# Shaping an antibody against a Brevibacillus DUF4258 protein

The target is a DUF4258 domain-containing protein from Brevibacillus, possibly just one domain of it.

Target sequence: MQLLIMKHVRERMAERCITHDDVVTTIQNGHVVEAKEGRSVYTHGIIRVVATVHNNEMIVVFTVTYVSSYNRKAEALVMKLKITITEAYKILRNQDEETPP

The binder is an antibody Fv, starting as: VH: QVQLVQSGAEVKKPGSSVKVSCKASGDTSNILNISWVRQAPGQGLEWMGGIFPSSGGANYAPKFQDTVTITADKSTNTVYMEMRSLRSEDTAVYYCASQGLELKGDGLTSPWGQGTLVTVSS VL: QSALTQPASVSGSPGQSITISCTGTSSDFGDDYYVSWYQQHPGKAPKLMIFDVSERPSGVSNRFSGSKSGNTASLTISGLQVEDEADYYCSSLNFEIFRWVFGGGTKLTVL

Backbone model:
């Protein structure tokens, strides 16, 4: 089973500091709600992935986002520190790596 | 390359049904979904619904939920749109349109069929 | 679902640049929506000119460019040519809820 992350999604992942490994982990370990329209939503930790299984050969990823609570943390940093949203996500993700569970 | 070829024009009476076909040819393995979009004379484009042929999962705009059925036949690479309880205001050109993977760059393509005129009149 | 708002018409002279706007709500134009532009000549099917806000498909002239700021997307045509005279539609697509919404269309006249 191959994984295809569309160019638009890869660009948004870079802006949001979401890695390829984050997506792989979410698909492999995530809780799935399959929509009636043939799409799957995977949620694991702070990450949500919207994808479809195409021709039983690949998973095509259309959207990768954070859960709402993580987005609110990033937005709060933007307001408090007067930084970009990308800079806020970078701070949050570095904190996550420096304080492992 | 993907080509979408639609069935021919139809003249229908109010209250009847129409079923329009959309056959895909070429590199059809790159097709993610096929939608139906209509355009009444002198009007803009209106999305009706679409289907992911791999799963058969279909979704519809609320306006069309009760009167339109979209199906796919993977063996013939053909998608069908059936519209029931036709009224004169359903006179339009009906297009099928695809969202597909661009071979080279993970982008999207959007091939469209040539359109099918459905005229509803007594 | 709300329609996307476009001006009814725009015009320009050959060689000039023109811009067509497309405005939606945040529910139509979130960061995860796929924004596209289509060109339609009379009697013909629409043709994809811009996908994913600013990307050009193979075979589309680099005179066509797209951008988005907030809830407004823009299509810019530089070096305007007579054959650019057509109707132009913006659209947005969200795969999570799978909804495709079109703007009302803009008629471009090349004078």

The site spans a helical stretch rich in basic residues (K7, H8, R10, R12, R16), strands bearing L4, R39, R48, H54, F62 and T63, and loop residues including M6, E37, G38 and N55. Binder residues are marked VH or VL and numbered sequentially along each chain; unmarked residues are the target's.

All structures and binding outcomes here are computed, and none has been measured. Each step is compared with the working design, the best so far.

## Step 1: VH L32I, F52L, S54G and L101H

How does binding shift, if at all, with this variant?

Result: It is predicted to shift downward. The original side chains meet H54 and F62 (VH L32), R39 (VH F52), N55 (VH S54), and L4 and M6 (VH L101). The variant cannot be placed reliably, so no single replacement can be blamed.

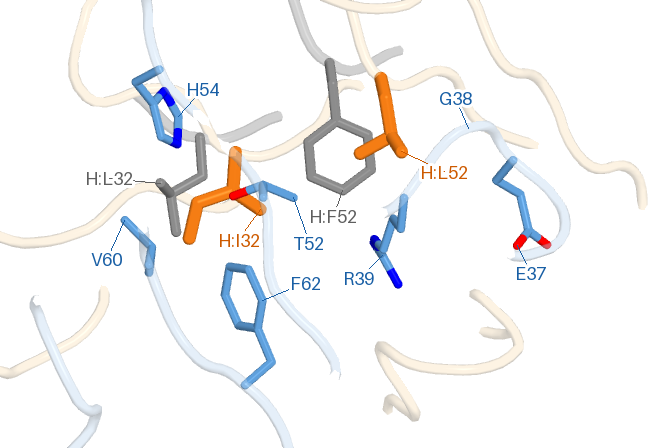
VH F52L and L32I near R39, H54 and F62, with old side chains gray, new ones orange and target residues blue. Dashes in these pictures mark polar contacts in a single prediction; the text follows the consensus of the predictions, so the two can differ.

## Step 2: VH N33A

Can you tell me whether VH N33A improves or worsens binding?

Result: It improves predicted binding greatly and enters the working design. Neither asparagine nor alanine holds a steady contact with the target, so contacts do not explain the gain. The smaller side chain may help the first VH loop settle.

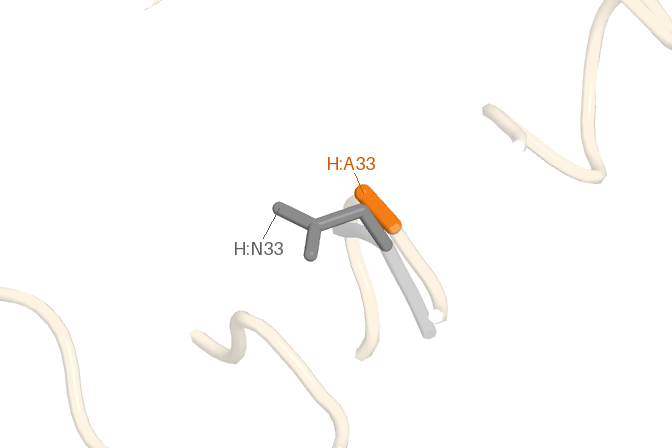
VH N33A, with no target residue near enough to draw.

## Step 3: VH A58V and G100A, VL Y33S and F95L

Does this set help or hurt?

Result: It helps, by prediction, and all four are kept. VL L95 still packs against F62 but lacks the phenylalanine's backbone hydrogen bond to R39. The other replaced positions make little or no contact before or after. VL E96 gains packing on T63 while contacts elsewhere lapse, leaving the credit unclear.

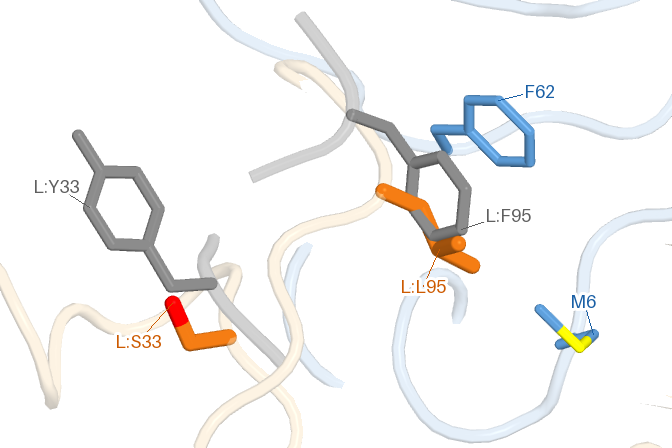
VL F95L and Y33S with M6 and F62.

## Step 4: VH S55M and VL Y34Q

Which way does binding move with this pair?

Result: Downward, in the prediction. The methionine adds packing on G38 and V53, and the glutamine lies against H8 as the tyrosine does. However, VL D31 and VL D52 lose their hydrogen bonds to H8, which may outweigh the added packing.

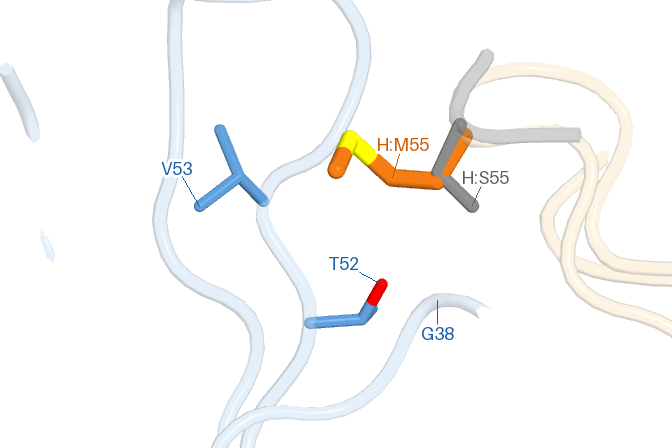
VH S55M beside G38, T52 and V53.

## Step 5: VH S29Y and G57Y

Do these tyrosines improve or worsen binding?

Result: Neither; the prediction looks neutral, and the working design stands. VH Y29 keeps the backbone hydrogen bonds to H54 and N55 and adds packing on N55 and M58. VH Y57, like the glycine, only grazes the loop around E37.

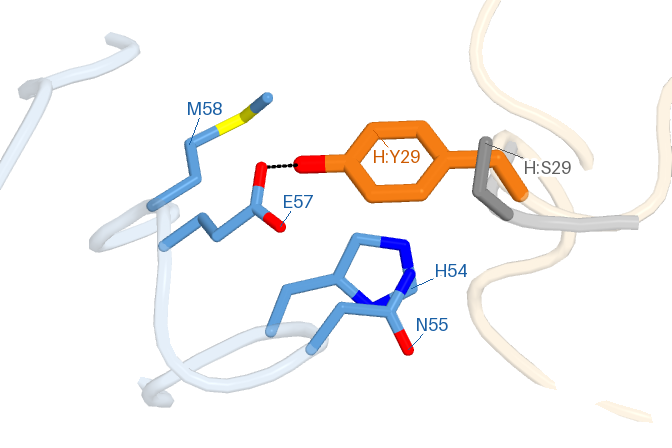
VH S29Y near H54, N55 and M58.

## Step 6: VH S29N, N30K and G107V, VL E96Q

Do these replacements help or hurt?

Result: They are predicted to hurt. Uncharged VL Q96 keeps its hydrogen bond to T63 but gives up the salt bridge to R48. VH V107 presses on M6, and neighboring VH D106 loses its bonds to K7 and R10. VH N29 retains its backbone bonds, while VH K30 loses a faint touch on H54. The lost charge pairs are plausible causes.

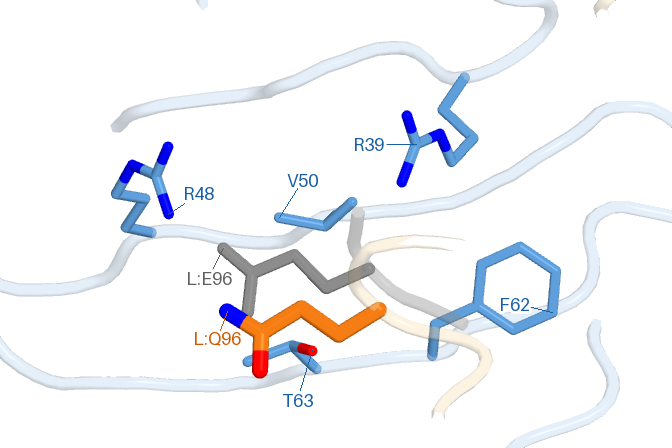
VL E96Q among R39, R48, V50 and T63.

## Step 7: VH F52I

How does binding shift with VH F52I?

Result: It shifts sharply downward in the model. In this second VH loop, phenylalanine rests against both R39 and F62, whereas isoleucine reaches only R39. A flat aromatic ring probably suits the space between an arginine and another ring better than a short, branched chain.

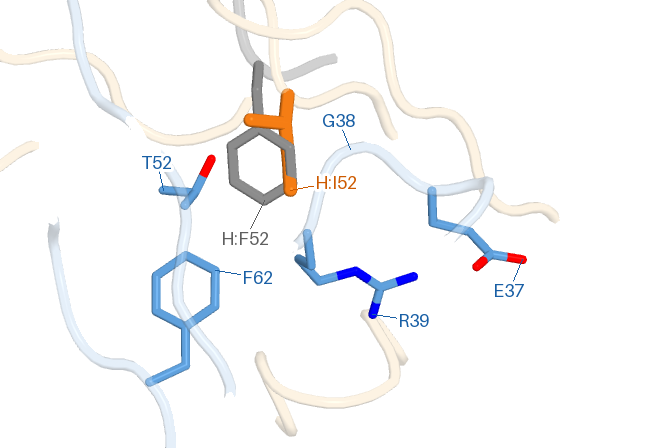
VH F52I near G38, R39 and F62.

## Step 8: VH S29Q and VL I97F

Is binding better or worse with this pair?

Result: Predicted binding is better, and both are carried forward. VH Q29 makes the same backbone bonds to H54 and N55 as serine. VL F97 merely brushes R39, where the isoleucine's backbone makes a hydrogen bond. These contacts do not account for the improvement.

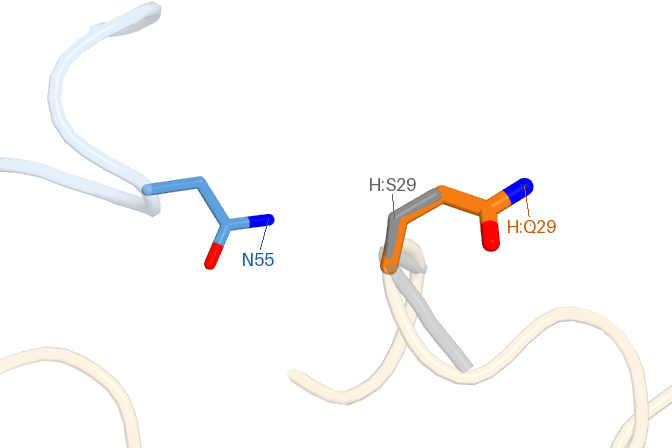
VH S29Q beside N55.

## Step 9: VH L32D and D106S

Does this combination help or hurt?

Result: It hurts predicted binding badly. VH L32 packs against V60 and F62, a nonpolar patch likely to suit aspartate poorly, and VH D106 grips K7 and R10. The variant has no dependable pose, and the two effects cannot be separated here.

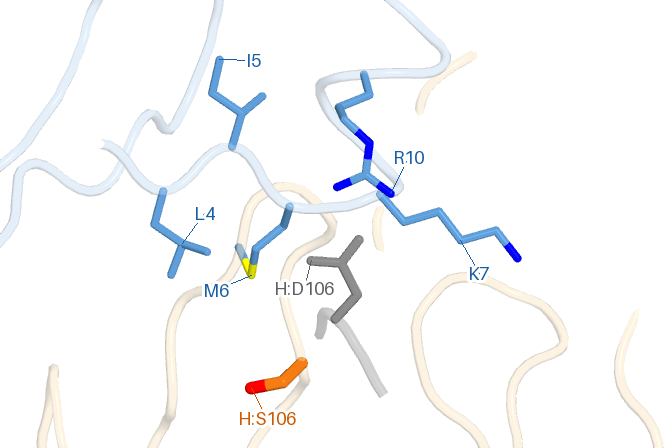
VH D106S near M6, K7 and R10, with the variant laid onto the earlier design's pose.

## Step 10: VH D106S

How does binding shift with VH D106S alone?

Result: It is predicted to fall steeply. This aspartate in the third VH loop packs on M6 and K7, hydrogen-bonds to the K7 backbone and forms a salt bridge with R10. Serine holds none of these, and VL D52 also lets go of H8. The carboxylate appears to anchor the binder at the start of the helix.

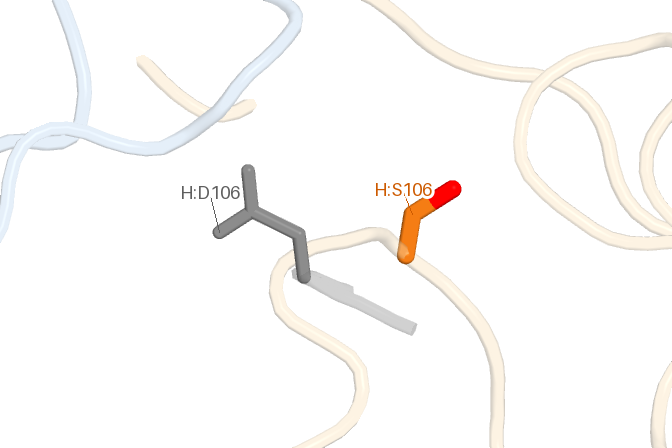
VH D106S, with the old binder laid onto the new pose and no target residue close enough to draw.

## Step 11: VL F98L

Does VL F98L improve or worsen binding?

Result: It worsens predicted binding. The phenylalanine only skims R39, leucine makes no lasting contact, and VH D106 loses its packing on M6. The ring may support the neighboring loops.

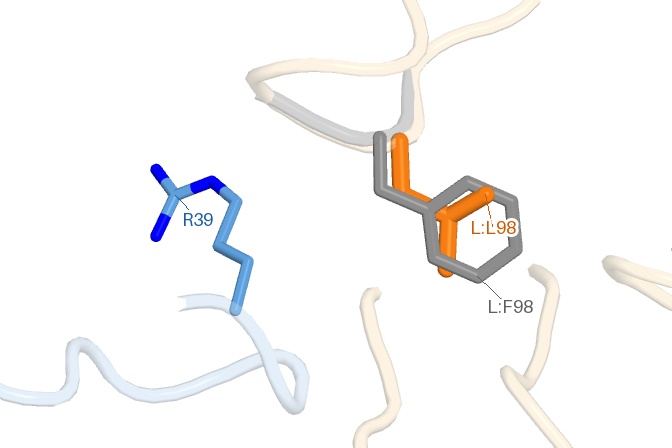
VL F98L near R39.

## Step 12: VH G57N

Does VH G57N help or hurt?

Result: It hurts, by prediction. Asparagine packs against E37 and G38, which glycine hardly reaches, so added contact does not explain the loss. Since tyrosine here was part of a neutral pair, size alone is an unlikely reason.

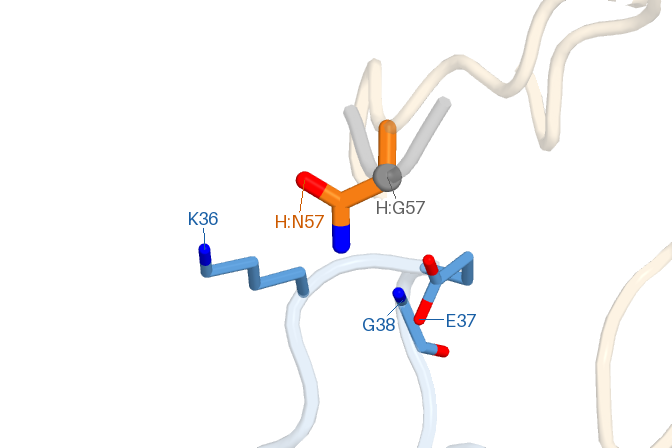
VH G57N beside K36, E37 and G38.

## Step 13: VH S55K and VL E96L

Where does binding go with this pair?

Result: Far downward, in the model. VH K55 leans on E37, where serine just grazes G38. VL L96 packs on V41 and V50 but cannot form glutamate's bonds to R48 and T63. The pose shifts, and VH L32 and VH F52 leave F62. As in step 6, losing the acid may contribute.

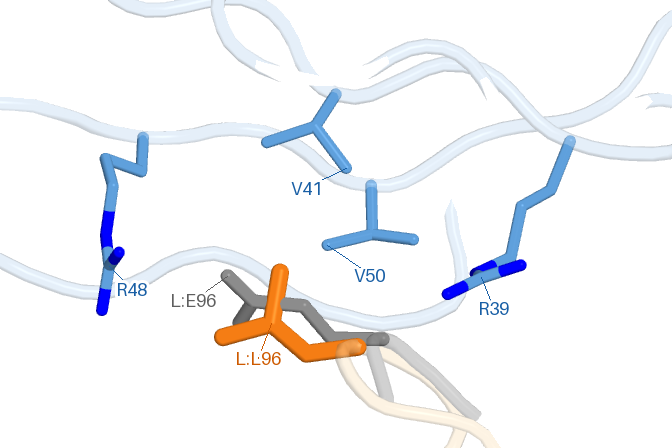
VL E96L near R39, V41, R48 and V50, with the old binder laid onto the new pose.

## Step 14: VH S54T and VL L95I

Do these replacements improve or worsen binding?

Result: They worsen predicted binding greatly. VH T54 loses serine's hydrogen bond and packing at N55. VL I95 stays on F62 and gains a backbone bond to R39, but VL E96 loses its bond to T63. Both new side chains branch near the backbone, which may fit poorly.

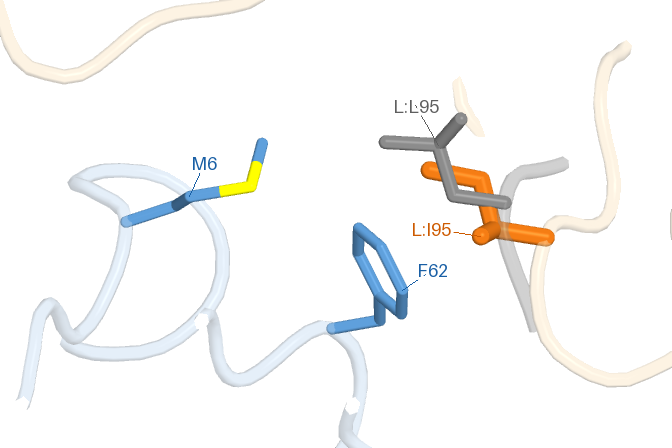
VL L95I with M6 and F62.

## Step 15: VH G57V and G107L, VL Y34G and F98L

Does this group help or hurt?

Result: It is expected to hurt a great deal. VH V57 gains packing on E37 and G38, but VL G34 abandons H8 and VL L98 leaves R39. VH L107 packs on M6 while VH D106 loses its K7 backbone pairing and R10 salt bridge. This echoes step 6, suggesting that bulk at VH 107 displaces the aspartate.

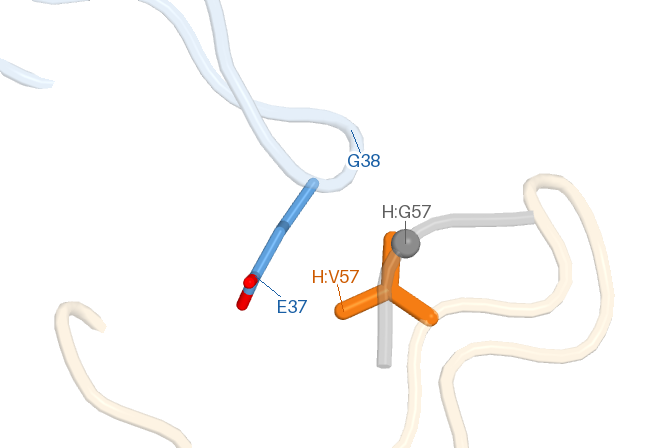
VH G57V beside E37 and G38.

## Step 16: VH N30L and F52N, VL D31S and L95F

How does binding shift with these four?

Result: Predicted binding drops sharply. VH N52 trades the ring's packing on G38, R39 and F62 for a hydrogen bond to the E37 backbone. VL S31 leaves H8 and R12 for T65, and VL D32 swaps R16 for R48. VH L30 still only grazes H54, and VL F95 regains its backbone bond to R39. Given step 7, the missing VH ring probably contributes.

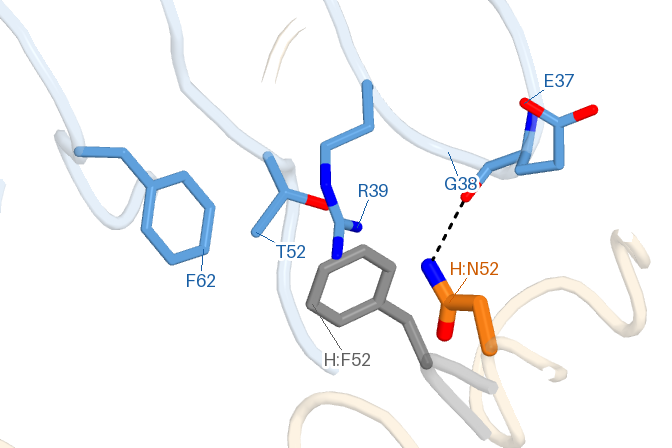
VH F52N near E37, G38, R39 and F62.

## What the target wants

The best design comes from step 8 and is predicted to bind far better than the start. It carries VH S29Q, N33A, A58V and G100A, and VL Y33S, F95L and I97F.

Final sequence: VH: QVQLVQSGAEVKKPGSSVKVSCKASGDTQNILAISWVRQAPGQGLEWMGGIFPSSGGVNYAPKFQDTVTITADKSTNTVYMEMRSLRSEDTAVYYCASQALELKGDGLTSPWGQGTLVTVSS VL: QSALTQPASVSGSPGQSITISCTGTSSDFGDDSYVSWYQQHPGKAPKLMIFDVSERPSGVSNRFSGSKSGNTASLTISGLQVEDEADYYCSSLNLEFFRWVFGGGTKLTVL

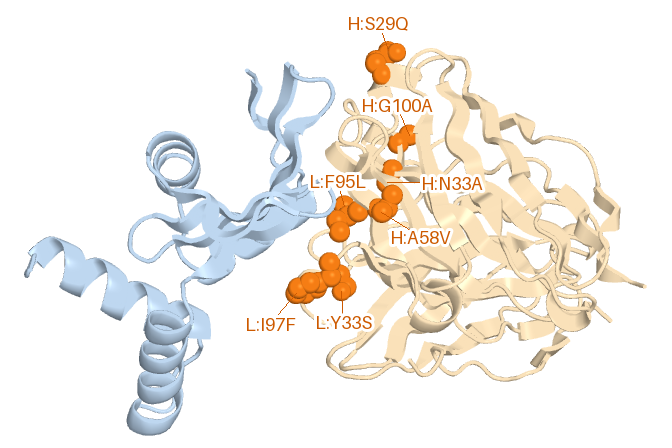
The final complex, with the target pale blue, the binder pale orange and changed side chains as orange spheres.

The predictions favor acids facing the target's basic residues, most clearly VH D106 at K7 and R10. VL E96 pairs with R48, VL D32 with R16 and VL E55 with K7, though none is tested alone. VL Y34, D31 and D52 surround H8.

Around F62, they favor an aromatic ring at VH 52, accompanied by leucines at VH 32 and VL 95. VH L101 and L108 cover L4 and M6, and the small VH S54 bonds to N55. VH 29 binds through its backbone and accepts varied side chains. With little or no direct contact, alanine at VH 33 and phenylalanine at VL 98 are also preferred.

The predictions argue against removing the VH 106 acid or the VH 52 ring, against asparagine at VH 57 and, less certainly, against enlarging VH G107 or neutralizing VL E96. Extra packing at the edge of the site does not by itself promise better predicted binding.